Substitutions in a Nanobody Directed at Protein Yippee-like

An isoleucine on a loop of the target, the eukaryotic Protein yippee-like, lies among valine, arginine, tryptophan and isoleucine side chains of the starting binder, a 126-residue nanobody. All structures and binding effects described here come from computation rather than experiment. Residues are numbered sequentially along each chain, not by an antibody scheme.

Target sequence: MGVIFKQFLDSASCNTNSKVYCCIICNTHLSTTDDIISKAFQGQHGKAYLFNAVVNIFQGPAEERSMTTGLHTVRDIHCTYCQTVVGWRYDKAYEESQKYKEGRYILEHALISCI

Starting binder: QVQLVETGGGLVQPGGSLRLSCTASGFKISEYVMRWVRQAPGKGLEWLSGILEILGIITYADSVKGRFTISRDNAKNTLYLQMNSLQPDDTAVYFCAAQEPADENSDEDKELKTYWGQGTQVTVSS

Predicted structure:
């Protein structure tokens, strides 16, 4: 029986226009609009959003992935509660123009809900 | 209009089995995120299982994995929860929930509506 750490994201202590993004399967809180860096990304299931920070995830093994913007080392990120892969973290970008992504997270739009 | 109706609850002895049904109207269950959630007496909501068929995703909470199975019959627009090896701490009201899929063709983040059934009582007692 796994007790999985949950971190509540409290929009009442943030800007009143902030929204919370949740895992679409189990509604575990993952991030907020305040952490969005860009909505102009593409994932495996359509649109994806780049975030500065996410919570309530665990990371899979590092793997190299060839993307239209070049080679990257990434790790899938899983919702801690239901284990669904919800996106990935960029560990390394080999193209200099892409290094702004390092240490940051993609959440796939099809795998999140907004509350 | 969207409606979800749960049936199949009742009284069962420890170790027994039940199958819950959730019949949906007003939308196709194959297109929505479908979930089973329960609420034990005096406790909050506990997510148990979910299915997003168009992406091939089926998941379970650790507390029920191996004992409960989510399934569906799209022709009957009905979601099921097969519950085996039931124990007294499985006693709860069980809810079916449906969440609108994300709109990949919109530039706007819209709050996705969640619809709930009225629940069905499951009691596991000697």

That isoleucine is target Ile25. Each trial modifies the baseline, meaning the best design so far.

Trial 1. L52Y enlarges a CDR2 leucine that only grazes target Ile24, Ile25 and Ala110. Modelling suggests far poorer binding, and the baseline stands. No reliable pose emerges, so the ring may not fit this version of the interface.

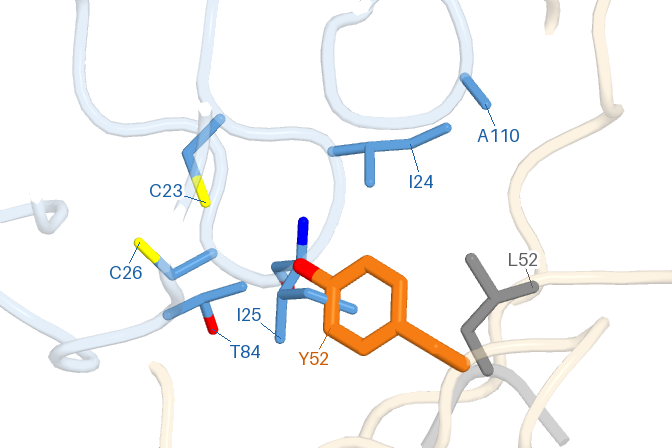
L52Y overlaid on the baseline pose near target Ile24, Ile25 and Ala110, with the old side chain gray, the new orange and the target blue. The close-ups each come from a single predicted structure, whose polar contacts are dashed; the text follows the consensus of the predictions, so the two can differ.

Trial 2. E111R reverses a CDR3 charge at the fringe of target Cys114 and Ile115. The change increases predicted affinity and is carried forward. Arginine packs against target Ile115 and hydrogen-bonds to its backbone, perhaps because it reaches further and, unlike glutamate, donates hydrogen bonds. Binder Asp109 gains bonds to target Lys19 and His109, while binder Glu104 loses one to target Ala110.

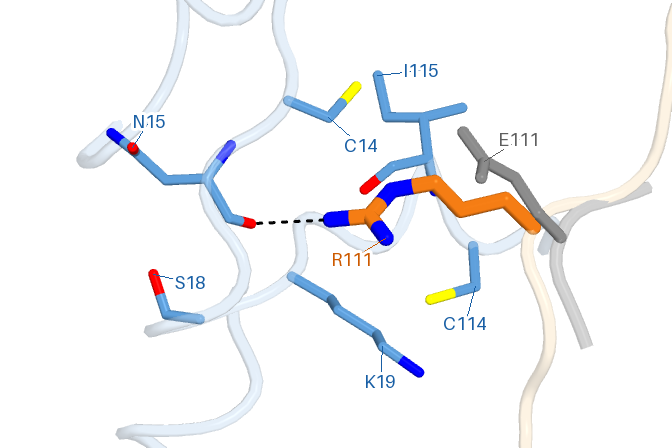
E111R beside target Lys19, Cys114 and Ile115.

Trial 3. L52Y, now alongside binder Arg111, replaces a leucine still skirting target Ile24, Ile25 and Ala110. The predicted advantage lies heavily with the baseline, which is retained. The variant cannot be placed with confidence, suggesting that the arginine does not help accommodate the ring.

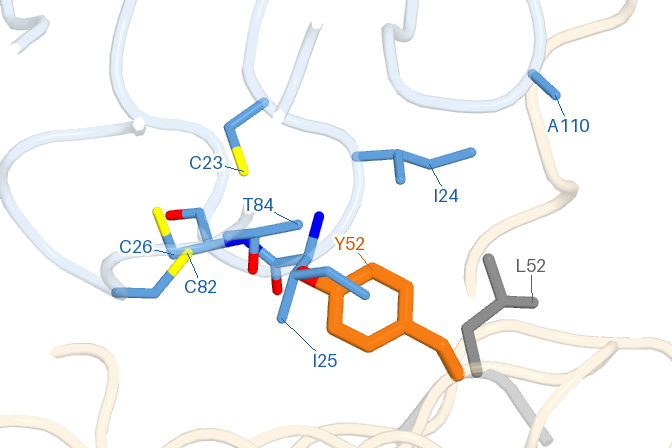
L52Y overlaid on the baseline pose near target Ile24, Ile25 and Ala110.

Trial 4. R35Y replaces a CDR1 arginine hydrogen-bonded to target Asn27 and the backbone of Ile24 and Ile25. D109Y accompanies it, replacing a CDR3 aspartate that forms a salt bridge with target Lys39 and bonds to Tyr21, Tyr49 and His109. With both in place, the binder is expected to bind far worse, and neither is kept. No dependable pose results. Losing two polar networks is a plausible cause, although their shares cannot be separated.

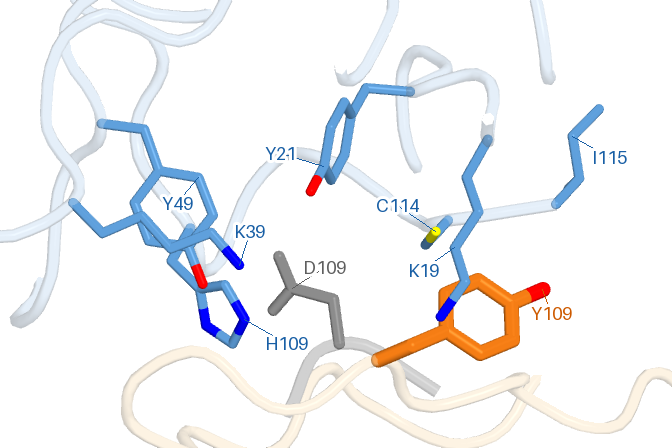
D109Y overlaid on the baseline pose among target Tyr21, Lys39, Tyr49 and His109.

Trial 5. V33Y enlarges a CDR1 valine resting on target Ile24 and Ile25, while Q99Y replaces a CDR3 glutamine brushing target Asn27 and Ser113. Scoring the pair suggests much poorer binding, so the baseline remains. The complex is left uncertain, and either ring might crowd the target loop.

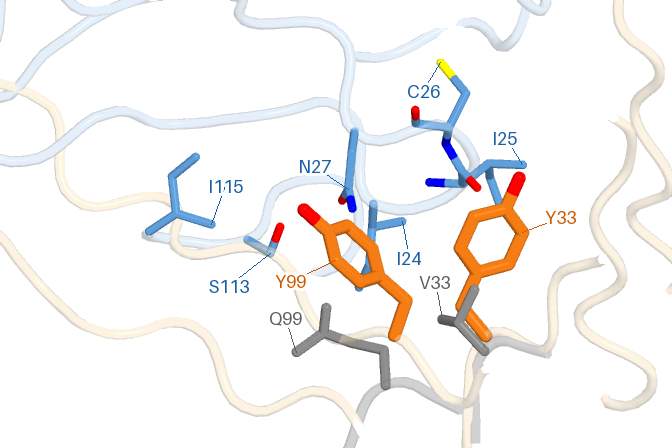
V33Y and Q99Y overlaid on the baseline pose near target Ile24, Ile25, Asn27 and Ser113.

Trial 6. P101L replaces a CDR3 proline that has no persistent target contact. This substitution raises computed affinity and joins the baseline. Leucine meets target Ile24, probably burying more nonpolar surface, and removing proline may also free the loop. Binder Arg35 gains packing against target Ile25 but loses its bond to Asn27.

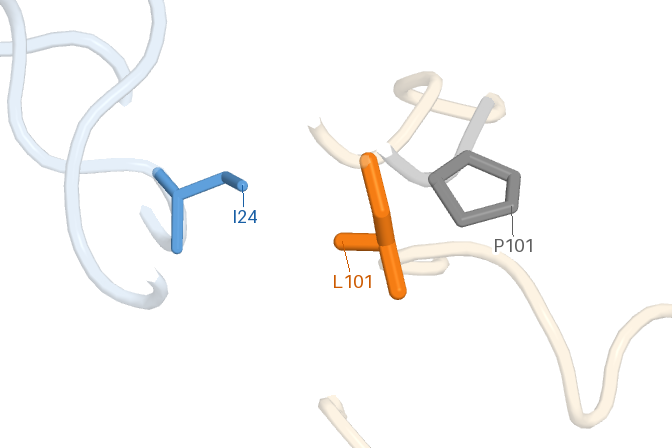
P101L beside target Ile24.

Trial 7. S106W replaces a CDR3 serine whose backbone bonds to target Lys47. The computed comparison favors the baseline, so serine stays. Tryptophan lies against target His109 and Cys114, and neighboring binder glutamates gain contacts, but binder Asp109 loses its bonds to target Tyr21 and Tyr49. The additions apparently fail to repay that loss.

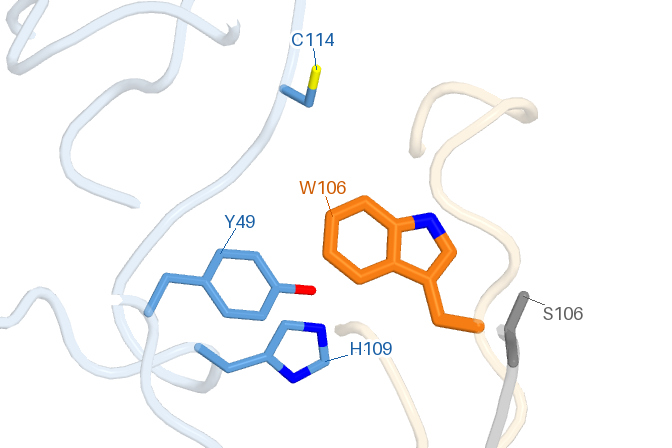
S106W among target Tyr49, His109 and Cys114.

Trial 8. L52Y is applied to the baseline carrying Arg111 and Leu101, where binder Leu52 rests on target Ile25. With tyrosine in place, the binder is predicted to bind better and becomes the baseline. The ring contacts target Ile24, Ile25 and Leu111, and its hydroxyl bonds to the Ala110 backbone. Only P101L distinguishes this variant from that of trial 3, suggesting that the altered CDR3 lets the ring settle.

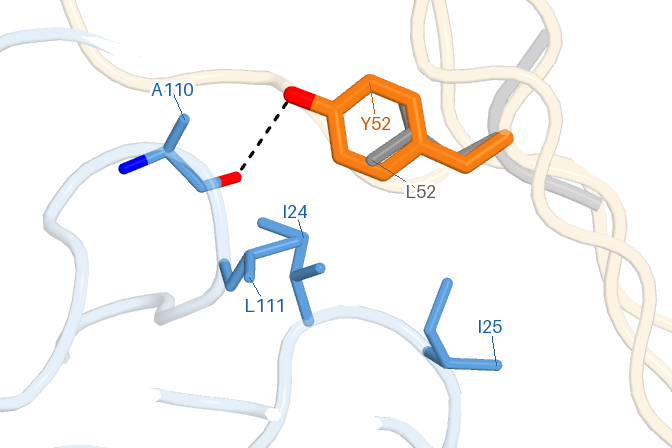
L52Y among target Ile24, Ile25, Ala110 and Leu111.

Trial 9. Y52I exchanges that tyrosine, with its packing and backbone bond, for a branched aliphatic residue. Modelling points to far weaker binding, and tyrosine is retained. Isoleucine reaches only target Ile25, the pose shifts, and binder Leu55 leaves target His45 and Leu111. Hydrophobicity alone seems insufficient here.

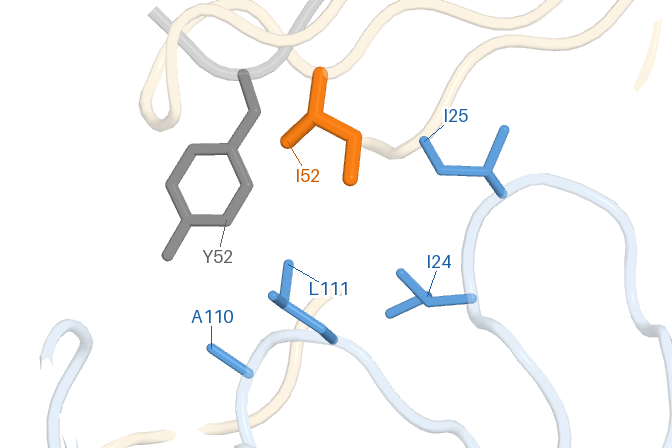
Y52I near target Ile24, Ile25, Ala110 and Leu111.

Trial 10. I57W enlarges a CDR2 isoleucine lying against target Ile25 and Thr84. The change sharply lowers predicted affinity and is dropped. Without a trustworthy pose, crowding by the indole is only a possible explanation.

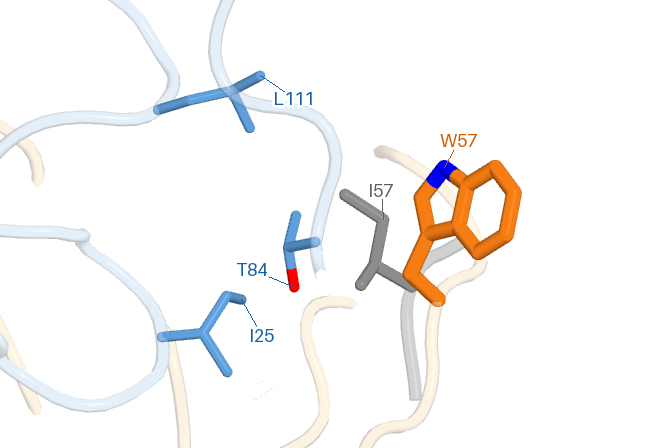
I57W overlaid on the baseline pose near target Ile25, Thr84 and Leu111.

Trial 11. L112N replaces a CDR3 leucine that packs against target Ser113 and pairs backbone to backbone with Cys114. The baseline holds the predicted advantage and stands. Asparagine preserves both contacts and adds a bond to the target Cys114 backbone, but binder Tyr52 loses target Leu111, and binder Asp109 loses its bond to target His109. The extra bond may not offset these losses and the cost of desolvating an amide.

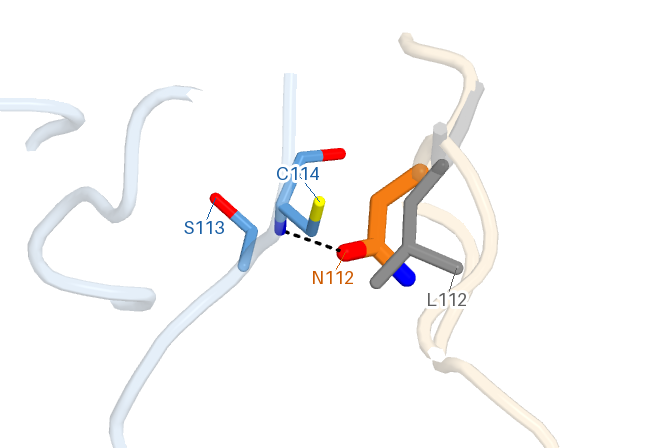
L112N beside target Ser113 and Cys114.

Trial 12. Y52N puts a small amide in place of the ring spanning target Ile24, Ile25, Ala110 and Leu111. The resulting binder is expected to bind much worse and is set aside. Its placement is unresolved, but asparagine is probably too short and polar to cover this patch.

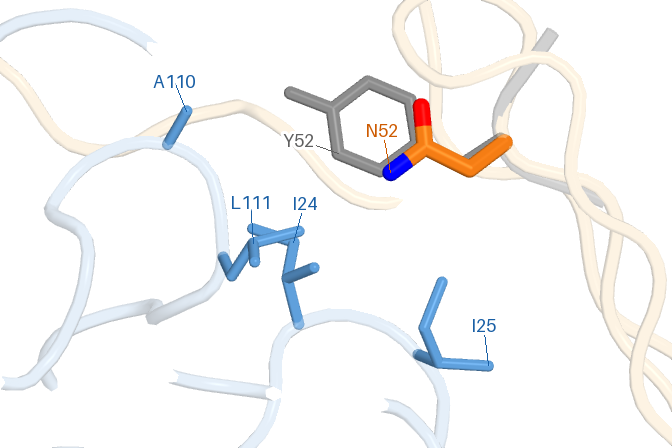
Y52N overlaid on the baseline pose near target Ile24, Ile25, Ala110 and Leu111.

Trial 13. I57S shortens the CDR2 residue against target Ile25 and Thr84, and Q99N shortens the CDR3 residue now against target Ile24. Scoring suggests far poorer binding, leaving the baseline unchanged. No convincing pose is found, and lost packing at either position could be responsible.

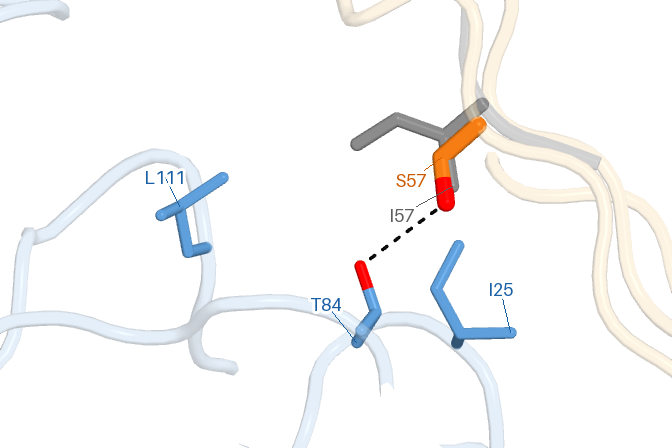
I57S overlaid on the baseline pose near target Ile25, Thr84 and Leu111.

Trial 14. In CDR3, A102P replaces an alanine grazing target His109, and N105D an asparagine without lasting target contact. Together they increase predicted affinity, and both are adopted. Proline contacts target Ile24, His109 and Ala110, while the aspartate remains unengaged. Binder Glu104 regains its bond to target Ala110, although binder Ile57 and Leu101 lose contact with target Ile25 and Ile24, respectively. Proline's packing and rigidity could explain the gain, but neither substitution is tested alone.

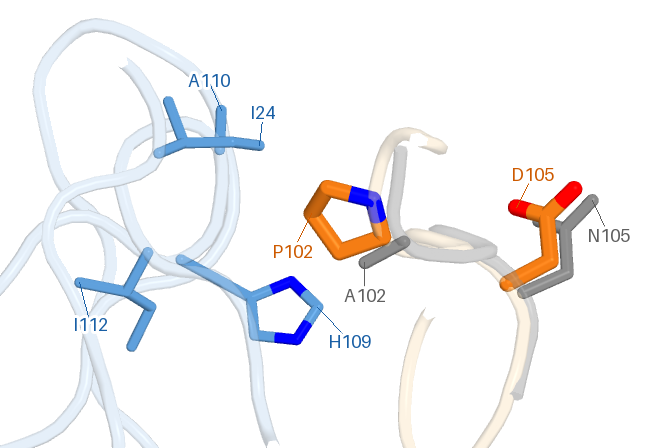
A102P and N105D with target Ile24, His109, Ala110 and Ile112.

Trial 15. Y52F removes the hydroxyl bonded to target Ala110, while E100I replaces a CDR3 glutamate at the edge of target Ile24. The computed comparison strongly favors the baseline, which stays. Phenylalanine retains only target Ile24, the new isoleucine finds no stable partner, and binder Pro102 loses target His109 and Ala110. The hydroxyl may position the ring, although E100I could also account for the decline.

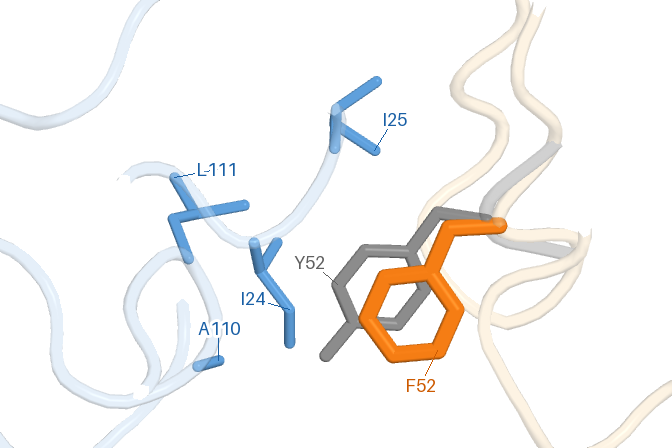
Y52F near target Ile24, Ile25, Ala110 and Leu111.

The best design is that of trial 14, which carries L52Y, P101L, A102P, N105D and E111R. It is predicted to bind far better than the starting binder, through a confidently modelled interface.

Final binder: QVQLVETGGGLVQPGGSLRLSCTASGFKISEYVMRWVRQAPGKGLEWLSGIYEILGIITYADSVKGRFTISRDNAKNTLYLQMNSLQPDDTAVYFCAAQELPDEDSDEDKRLKTYWGQGTQVTVSS

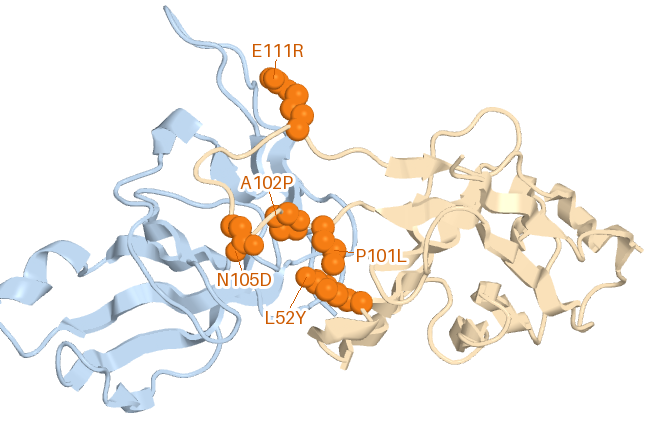
The final complex, with the target pale blue, the binder pale orange and side chains differing from the start as orange spheres.

The predictions favor a binder that surrounds target Ile24 and Ile25 with close packing while hydrogen-bonding to their backbone. Binder Val33, Gln99 and Pro102 supply packing, and Arg35 and Trp47 supply both. At binder position 52 they favor tyrosine, which joins this patch to target Ala110 and Leu111, but that preference appears only once Leu101 is present.

Along CDR3, the favored arrangement has Asp109 facing target Lys39, Tyr21 and Tyr49, with a small serine at binder position 106, arginine at 111 and nonpolar leucine at 112. The predictions disfavor tryptophan at binder positions 57 and 106, isoleucine or asparagine at 52, and asparagine at 112. Evidence against changing positions 33, 35, 99 and 109 comes only from paired substitutions. New contacts are best avoided where they disturb the polar network around binder Asp109.